# A nanobody against an MmcQ-like protein

The surface this nanobody covers on its target, an MmcQ-like protein from Micrococcales, is largely helical. Acidic side chains lie beside hydrophobic patches, and an arginine-bearing stretch leads into the C-terminal tail. All structures and binding effects described here come from computation, not experiment.

Target sequence: MFTIEDAMTACAAFPATELSYPFGEDTPVFKVVGKVFAVLDAEQGPGRITLKADPEDAKALVSTFAEVIPGYHMNKKHWITVALPSATVPAEDLIRDSWELVVAGLPRHQRPQG

Starting nanobody: EVQLQASGGGLVQAGGSLRLSCAASGSNYVTLNLAWYRQSPGKERELVAKSKPSYSIQADSVKGRFTISNDAAKNTVDLQMNSLKPEDTAVYYCNARFRFLPSPYYDVLSVWGQGTQVTVSS

Predicted starting complex, target first:
């Protein structure tokens, strides 16, 4: 089972990751170089995480995994929301994909060093 | 430099099967994902299936009929196509997204193989 606690740990482990709570204690937001790559929400129920994805991947993920829906309160073409805990969704890989997509959108000189 | 070589296309009757193969060559890179796309005349290129380290995804139109698989020992990605239909007729392209080593800026690059024709007759 991949839990919301596991998601917090995975998000925090990436280079240049910043954690804040702009919407309150129950809604951690992770950024890299000022850009959001993960929004966690445990306020209502067991938890969920909203992540950036390529539009074609987002569409396919929603159709492949019952736990994945189009991004809650985000651009639905570029974001997905994953219900947690989950035993089937590859959430750690999706978190990494989100971080990498956001980094790829930064000017090269602003990117974290790897 | 990274290069992809696609093979395995051909003519098959509806209900039949084909297996496409895509071989990656080159050095000093890691592959982030490997994918098969297809393009029918008059249509845009569309994703068929994508393989990532821990999972794969498929287009709805091929779900249950096509299976993507990796063989790290052969540096290949294969697409097993079963229960083929005339609407599966297309040129199939493999694609790799990869990162050179070293990659201090996390650059992700993309390379396409040449197409291989799949024709499904009714």
């Amino acid at each position: 089972m991949f839990t919301i606690e596991d998601a917090m740990t995975a998000c925090a482990a990436f280079p240049a990751t910043e954690l804040s709570y702009p919407f309150g204690e129950d809604t951690p937001v992770f950024k890299v170089v000022g850009k959001v790559f993960a929004v966690l929400d445990a306020e209502q129920g067991p938890g969920r995480i909203t992540l950036k994805a390529d539009p074609e991947d987002a569409k396919a993920l929603v159709s492949t995994f019952a736990e994945v829906i189009p991004g809650y309160h985000m651009n639905k073409k570029h974001w997905i929301t994953v219900a947690l805990p989950s035993a089937t969704v590859p959430a750690e890989d999706l978190i990494r994909d989100s971080w990498e997509l956001v980094v790829a959108g930064l000017p090269r000189h602003q990117r974290p060093q790897g | 430099e990274v290069q992809l070589q696609a093979s395995g296309g051909g003519l098959v009757q509806a209900g039949g099967s084909l297996r496409l193969s895509c071989a990656a060559s080159g050095s000093n890179y890691v592959t982030l994902n490997l994918a098969w796309y297809r393009q029918s005349p008059g249509k845009e290129r569309e994703l068929v299936a994508k393989s990532k380290p821990s999972y794969s995804i498929q287009a709805d139109s091929v779900k249950g009929r096509f299976t993507i698989s990796n063989d790290a020992a052969k540096n290949t990605v294969d697409l097993q196509m079963n229960s083929l239909k005339p609407e599966d007729t297309a040129v199939y392209y493999c694609n790799a997204r990869f990162r050179f080593l070293p990659s201090p800026y996390y650059d992700v690059l993309s390379v396409w193989g040449q197409g291989t024709q799949v024709t499904v007759s009714s």

Numbering is sequential along each chain rather than by an antibody scheme. Swaps are always in the nanobody, and each candidate is compared with the parent, the best design so far.

## CDR2 and CDR3 across the helices

What follows from p.Ser54Glu + p.Tyr55Leu + p.Arg99Lys + p.Tyr105Ile? Ser54 hydrogen-bonds to target Asp93, Tyr55 rests on target Leu61, Pro90 and Leu94 while bonding to Asp97, Arg99 pairs with target Glu100, and Tyr105 meets target Arg108 and Arg111.

The candidate is predicted to weaken binding greatly and has no reliable pose. Glutamate may repel target Asp93, and two aromatic rings disappear, but the effects cannot be separated.

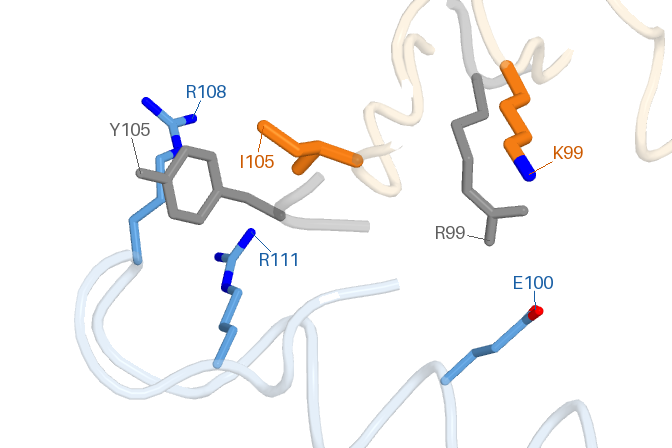
Swaps p.Tyr105Ile + p.Arg99Lys, overlaid on the parent's pose near target Glu100, Arg108 and Arg111, with old side chains gray, new ones orange and target residues blue. These views use one predicted model apiece and draw its polar contacts as dashes; some don't hold up in repeat predictions, and the text doesn't count them.

How does p.Lys50Gln + p.Lys52Leu + p.Ile57Pro + p.Tyr105Arg fare? Lys50 forms salt bridges with target Glu56 and Asp57, and Lys52 with target Asp57 and Asp97. Ile57 lies against target Asp57, Ala60 and Leu61, and Tyr105 against target Arg108.

It scores far below the parent, with no dependable placement. Possible causes include lost charge pairing, proline distorting CDR2, and a new arginine facing the target's own.

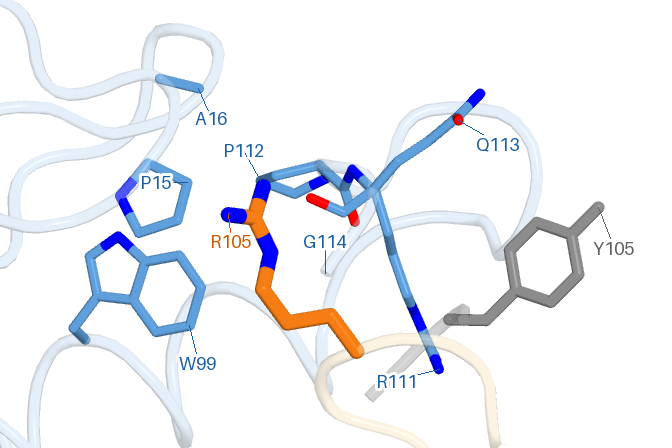
Swap p.Tyr105Arg, overlaid on the parent's pose near target Trp99, Arg111 and Pro112.

What about p.Tyr55Ser + p.Pro104Thr? Tyr55 covers the target's Leu61, Pro90 and Leu94, whereas Pro104 only grazes the target's tail.

The pair is predicted to impair binding severely, leaving the pose uncertain. Serine keeps a hydroxyl but has no ring to cover that hydrophobic patch, although losing proline's stiffness could also matter.

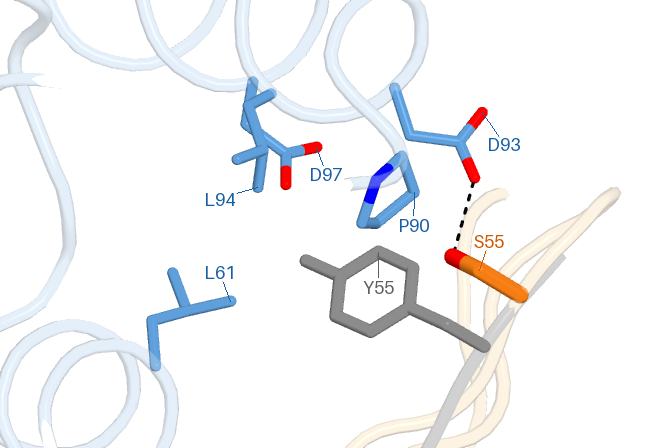
Swap p.Tyr55Ser beside target Leu61, Pro90, Leu94 and Asp97.

## CDR3 and the target's tail

What does p.Asp107Leu do on its own? Asp107 forms salt bridges with target Arg108 and Arg111.

This single swap is predicted to weaken binding sharply, and no convincing complex emerges. Leucine resembles aspartate in shape but is uncharged, so the target's arginines probably need a negative partner here.

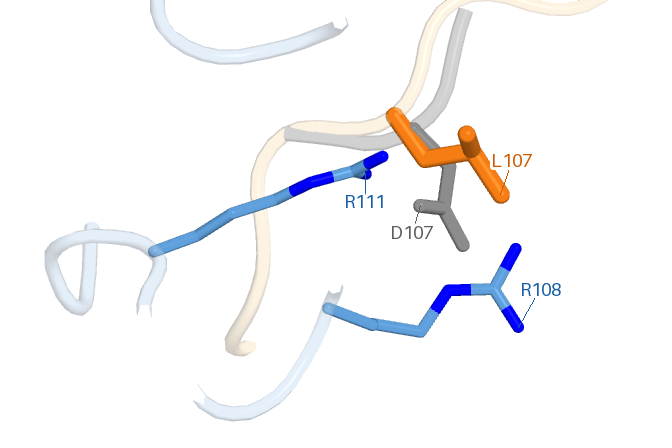
Swap p.Asp107Leu, overlaid on the parent's pose beside target Arg108 and Arg111.

Where does p.Tyr55Arg + p.Arg97Gly + p.Pro104Glu + p.Tyr106His lead? Tyr55 sits on the target's hydrophobic patch, Arg97 pairs with target Asp54, Pro104 skims the tail, and Tyr106 contacts target Trp99, Val103, Pro112 and Gly114.

The result scores far below the parent and cannot be placed with confidence. Arginine could in principle pair with target Asp97, but any such benefit seems outweighed by lost aromatic packing or the missing bridge to target Asp54.

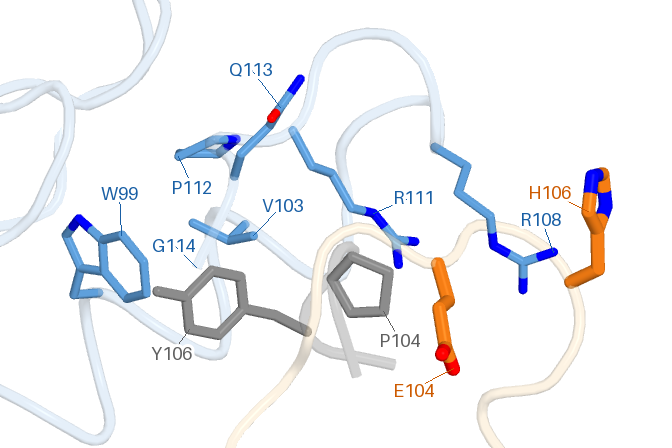
Swaps p.Tyr106His + p.Pro104Glu, overlaid on the parent's pose near target Trp99, Val103 and Pro112.

## The CDR2 lysines

What is the effect of p.Lys52Ser? Lys52 bridges target Asp57 and Asp97.

The swap is predicted to improve binding greatly, and this candidate becomes the parent. Ser52 has no lasting target contact, while nearby Tyr55 gains packing against target Asp93. Perhaps the lysine crowded its neighbours, or cost more to strip of water than its salt bridges repaid.

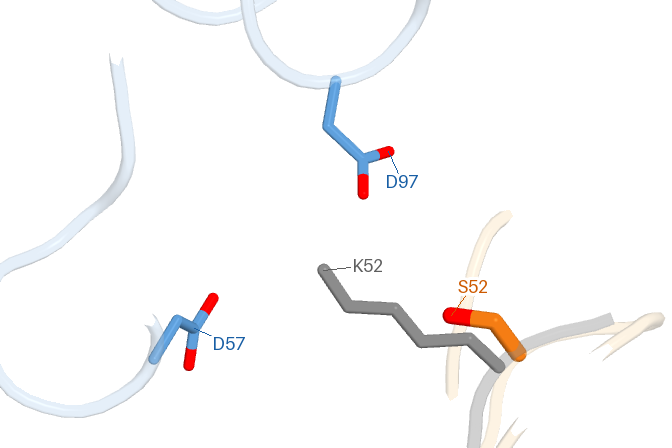
Swap p.Lys52Ser with target Asp57 and Asp97.

How does the new parent respond to p.Lys50Leu + p.Pro104Val? Lys50 lies against target Asp57 and pairs with its charge, while Pro104 brushes the tail.

Together the swaps are predicted to impair binding heavily, and the pose becomes unreliable. With Lys52 gone, removing Lys50 plausibly leaves target Asp57 without a countercharge, though the proline swap may share responsibility.

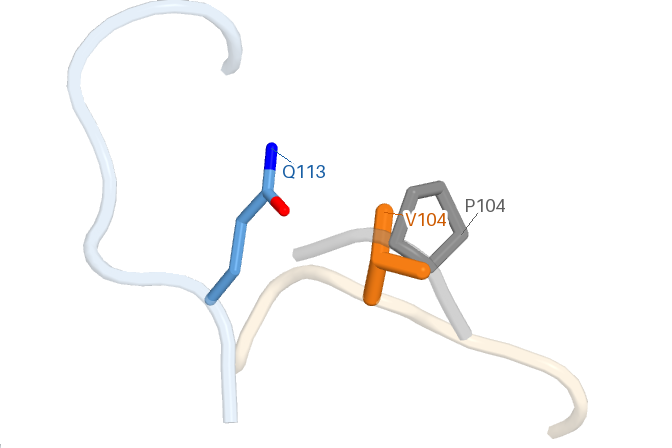
Swap p.Pro104Val near target Gln113.

## The CDR3 tyrosines

What happens with p.Tyr105Gln + p.Val108Lys? Tyr105 leans on target Arg108, His109 and Arg111, and Val108 on target Glu100.

This candidate scores far below the parent, without a trustworthy pose. Lysine might look complementary to target Glu100, but it replaces a compact packing group, and glutamine probably cannot match a ring's broad contact with arginines.

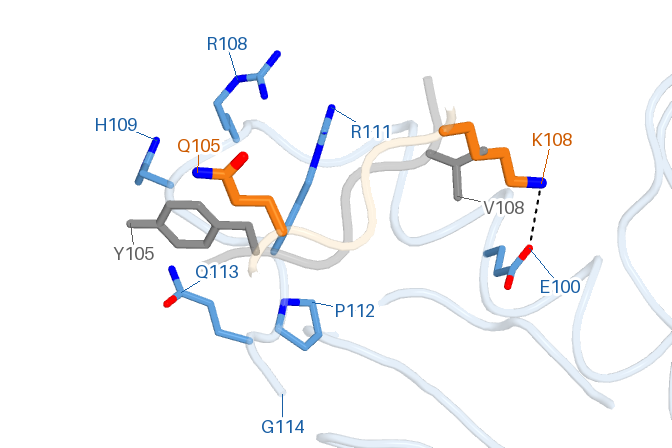
Swaps p.Tyr105Gln + p.Val108Lys near target Glu100, Arg108, His109 and Arg111.

And p.Tyr55Met + p.Tyr105Val + p.Tyr106Ser + p.Asp107Glu? Tyr55 covers target Pro90, Asp93 and Leu94, and Tyr105 and Asp107 engage the target's arginines. Tyr106 now contacts target Trp99 and Gly114 and hydrogen-bonds to target Glu100 and the Pro112 backbone.

The set is predicted to weaken binding drastically, and its placement is unresolved. Stripping out so much aromatic surface is the likely cause, so little can be learned about glutamate at 107.

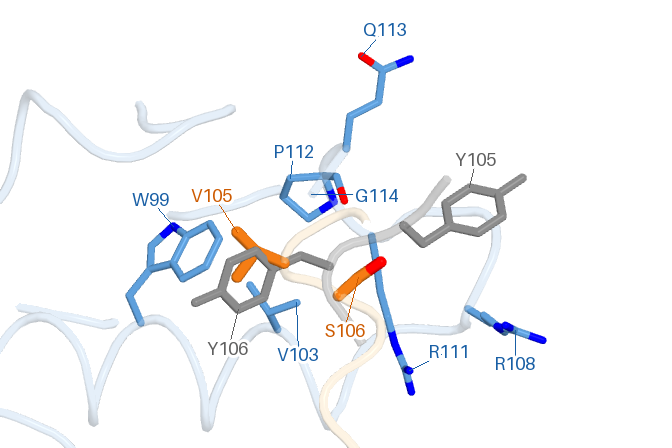
Swaps p.Tyr106Ser + p.Tyr105Val, overlaid on the parent's pose near target Trp99, Arg108 and Arg111.

## CDR1 and the rim

What comes of p.Leu32Arg + p.Leu34Met? Leu32 just reaches target Glu100, and Leu34 has no regular target contact.

The pair is predicted to strengthen binding and is carried forward. Arg32 forms a salt bridge with target Glu100 and packs against target Arg96, despite their like charges. Met34 stays out of contact, so arginine is the likelier contributor, though it is not tested alone.

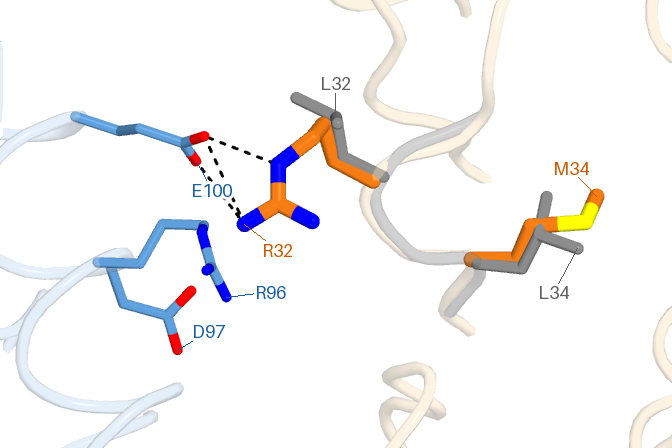
Swaps p.Leu32Arg + p.Leu34Met with target Arg96, Asp97 and Glu100.

How does p.Tyr29Phe + p.Gln58Tyr + p.Leu109Tyr + p.Ser110Asn compare? Gln58 lightly touches target Ala60 and Ser63, and the others make no persistent target contact.

It scores far below the parent. Tyr58 only grazes target Ala60 and Thr64, Tyr109 grazes target Arg108, and Phe29 and Asn110 remain out of contact. These faint contacts do not explain so large a loss.

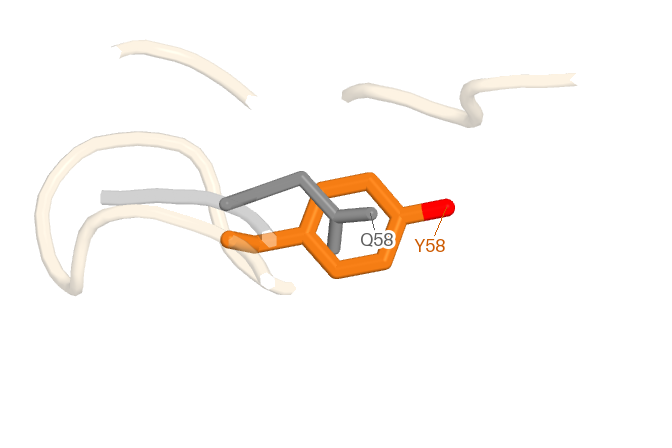
Swap p.Gln58Tyr, with no target residue close enough to draw.

What of p.Gln58Tyr + p.Phe98Val? Gln58 again starts at the edge of target Ala60 and Ser63, while Phe98 has no stable contact with the target.

These swaps are predicted to impair binding. Tyr58 remains marginal, Ile57 gains packing on target Thr64, and Asp107 loses packing on target Arg108. Val98 makes no steady contact but may support CDR3 less well. Tyr58 is common to this loss and the previous one, which makes it suspect without proving it harmful.

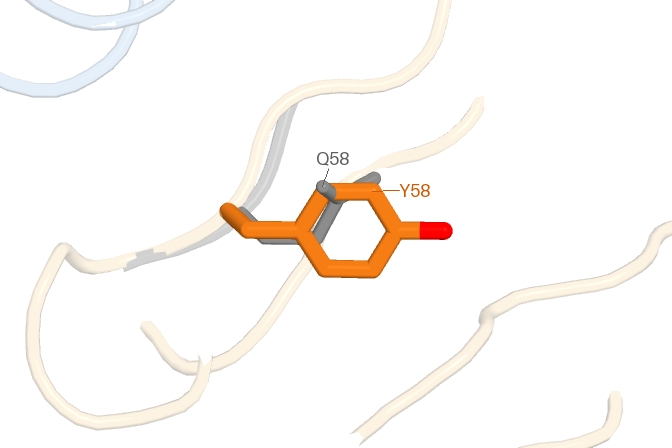
Swap p.Gln58Tyr, without any target residue in drawing range.

What does p.Thr31Val change? Thr31 has no sustained contact with the target.

The candidate scores about level with the parent, which is retained. Valine also stays off the target, and its similar branched shape probably leaves CDR1 undisturbed.

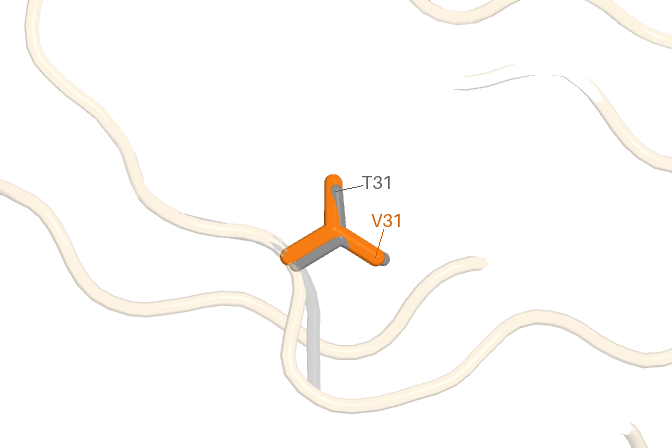
Swap p.Thr31Val, with no target residue near enough to show.

## The loops and their contact residues

What results from p.Tyr55Lys + p.Ile57Met + p.Ser103Thr + p.Asp107Gln? Tyr55 and Ile57 flank target Leu61, Ser103 skims target Gly114, and Asp107 rests on target Arg108 while pairing with Arg111.

The combination is predicted to weaken binding greatly, with no credible pose. Neutralizing position 107 echoes the earlier leucine swap, and lysine seems a poor cover for a hydrophobic patch.

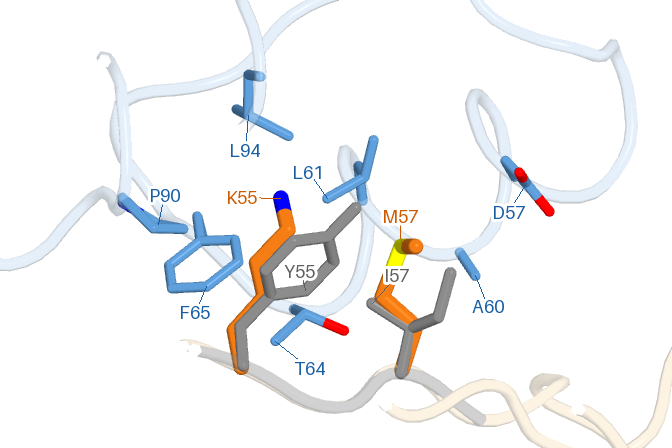
Swaps p.Tyr55Lys + p.Ile57Met, overlaid on the parent's pose near target Ala60, Leu61, Pro90 and Leu94.

How does p.Tyr29Phe + p.Val30Ile + p.Pro102Gly + p.Ser110Asp turn out? None of the original residues holds a steady target contact.

The candidate is predicted to improve binding and becomes the parent. The replacements also stay off the target, but contacts shift elsewhere: Ile57 packs on target Thr64, Arg97 pairs with target Asp54, and Ser103 hydrogen-bonds to target Arg108, while Asp107 loses its packing there. The effect is probably indirect, perhaps through glycine letting CDR3 settle differently, but no swap is isolated.

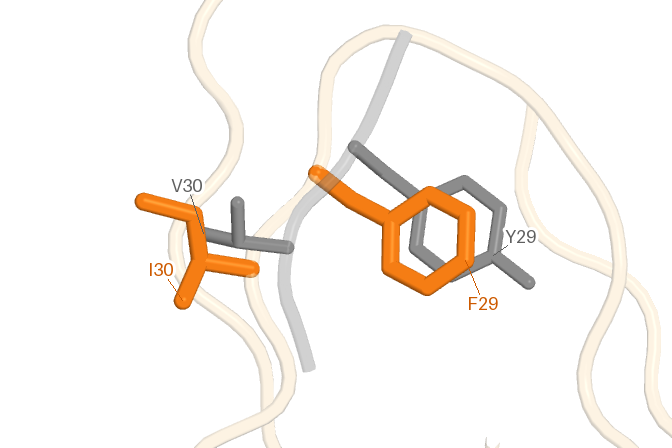
Swaps p.Tyr29Phe + p.Val30Ile, with no target residue close enough to appear.

What does p.Tyr106Trp bring? Tyr106 packs against target Trp99, Glu100 and Gly114, hydrogen-bonding to Glu100 and the Pro112 backbone.

Tryptophan scores far below the parent. It reaches target Pro15, Trp99 and the tail and still bonds to the Pro112 backbone, but no longer engages Glu100. Tyr105 gains target Phe14, whereas Arg32 loses packing on target Glu100, Arg97 its bridge to target Asp54, and Ser103 its bond to target Arg108. The bulkier ring, lacking tyrosine's hydroxyl, appears to shift the binder away from its other contacts.

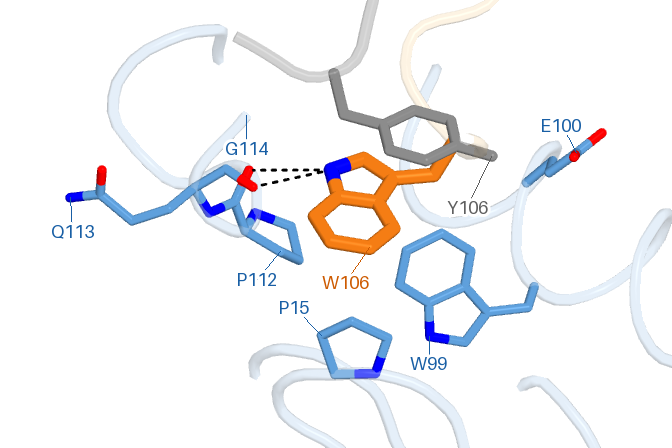
Swap p.Tyr106Trp near target Pro15, Trp99, Glu100 and Pro112, with the parent overlaid on the new pose.

## What the target wants

The best design carries p.Tyr29Phe + p.Val30Ile + p.Leu32Arg + p.Leu34Met + p.Lys52Ser + p.Pro102Gly + p.Ser110Asp. It scores far above the starting nanobody, and its interface is predicted with confidence.

Final nanobody: EVQLQASGGGLVQAGGSLRLSCAASGSNFITRNMAWYRQSPGKERELVAKSSPSYSIQADSVKGRFTISNDAAKNTVDLQMNSLKPEDTAVYYCNARFRFLGSPYYDVLDVWGQGTQVTVSS

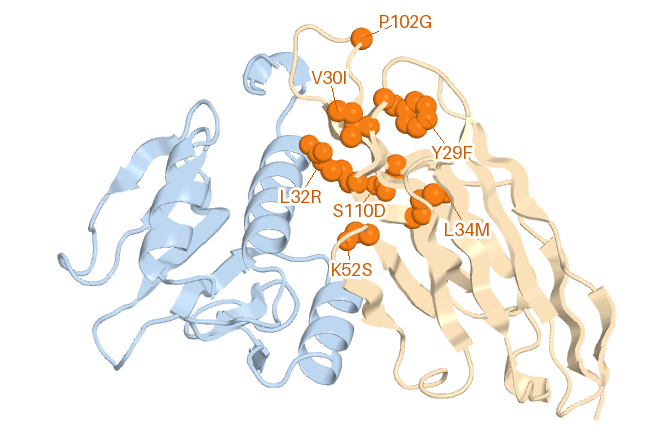
The final complex, with the target pale blue, the binder pale orange and side chains that differ from the start as orange spheres.

Along the target's helices, the predictions favor positive side chains at selected binder positions: Arg32 for target Glu100, Lys50 for target Asp57 and Arg97 for target Asp54. At binder position 52, they prefer a small serine to another lysine. Binder Tyr55 and Ile57 cover the hydrophobic surface around target Leu61, with the tyrosine also bonding to target Asp97.

Toward the tail, they favor binder Asp107 facing target Arg108 and Arg111, Tyr105 lying against those arginines, and Tyr106 reaching target Trp99 and Glu100. Evidence is most direct at binder positions 52, 106 and 107, where swaps are tested singly. The other preferences rest on contacts and combined swaps.

The predictions argue against neutralizing binder Asp107, enlarging Tyr106 to tryptophan, or trading the interface tyrosines for nonaromatic side chains. They also caution against adding bulky rings at the rim that barely reach the target.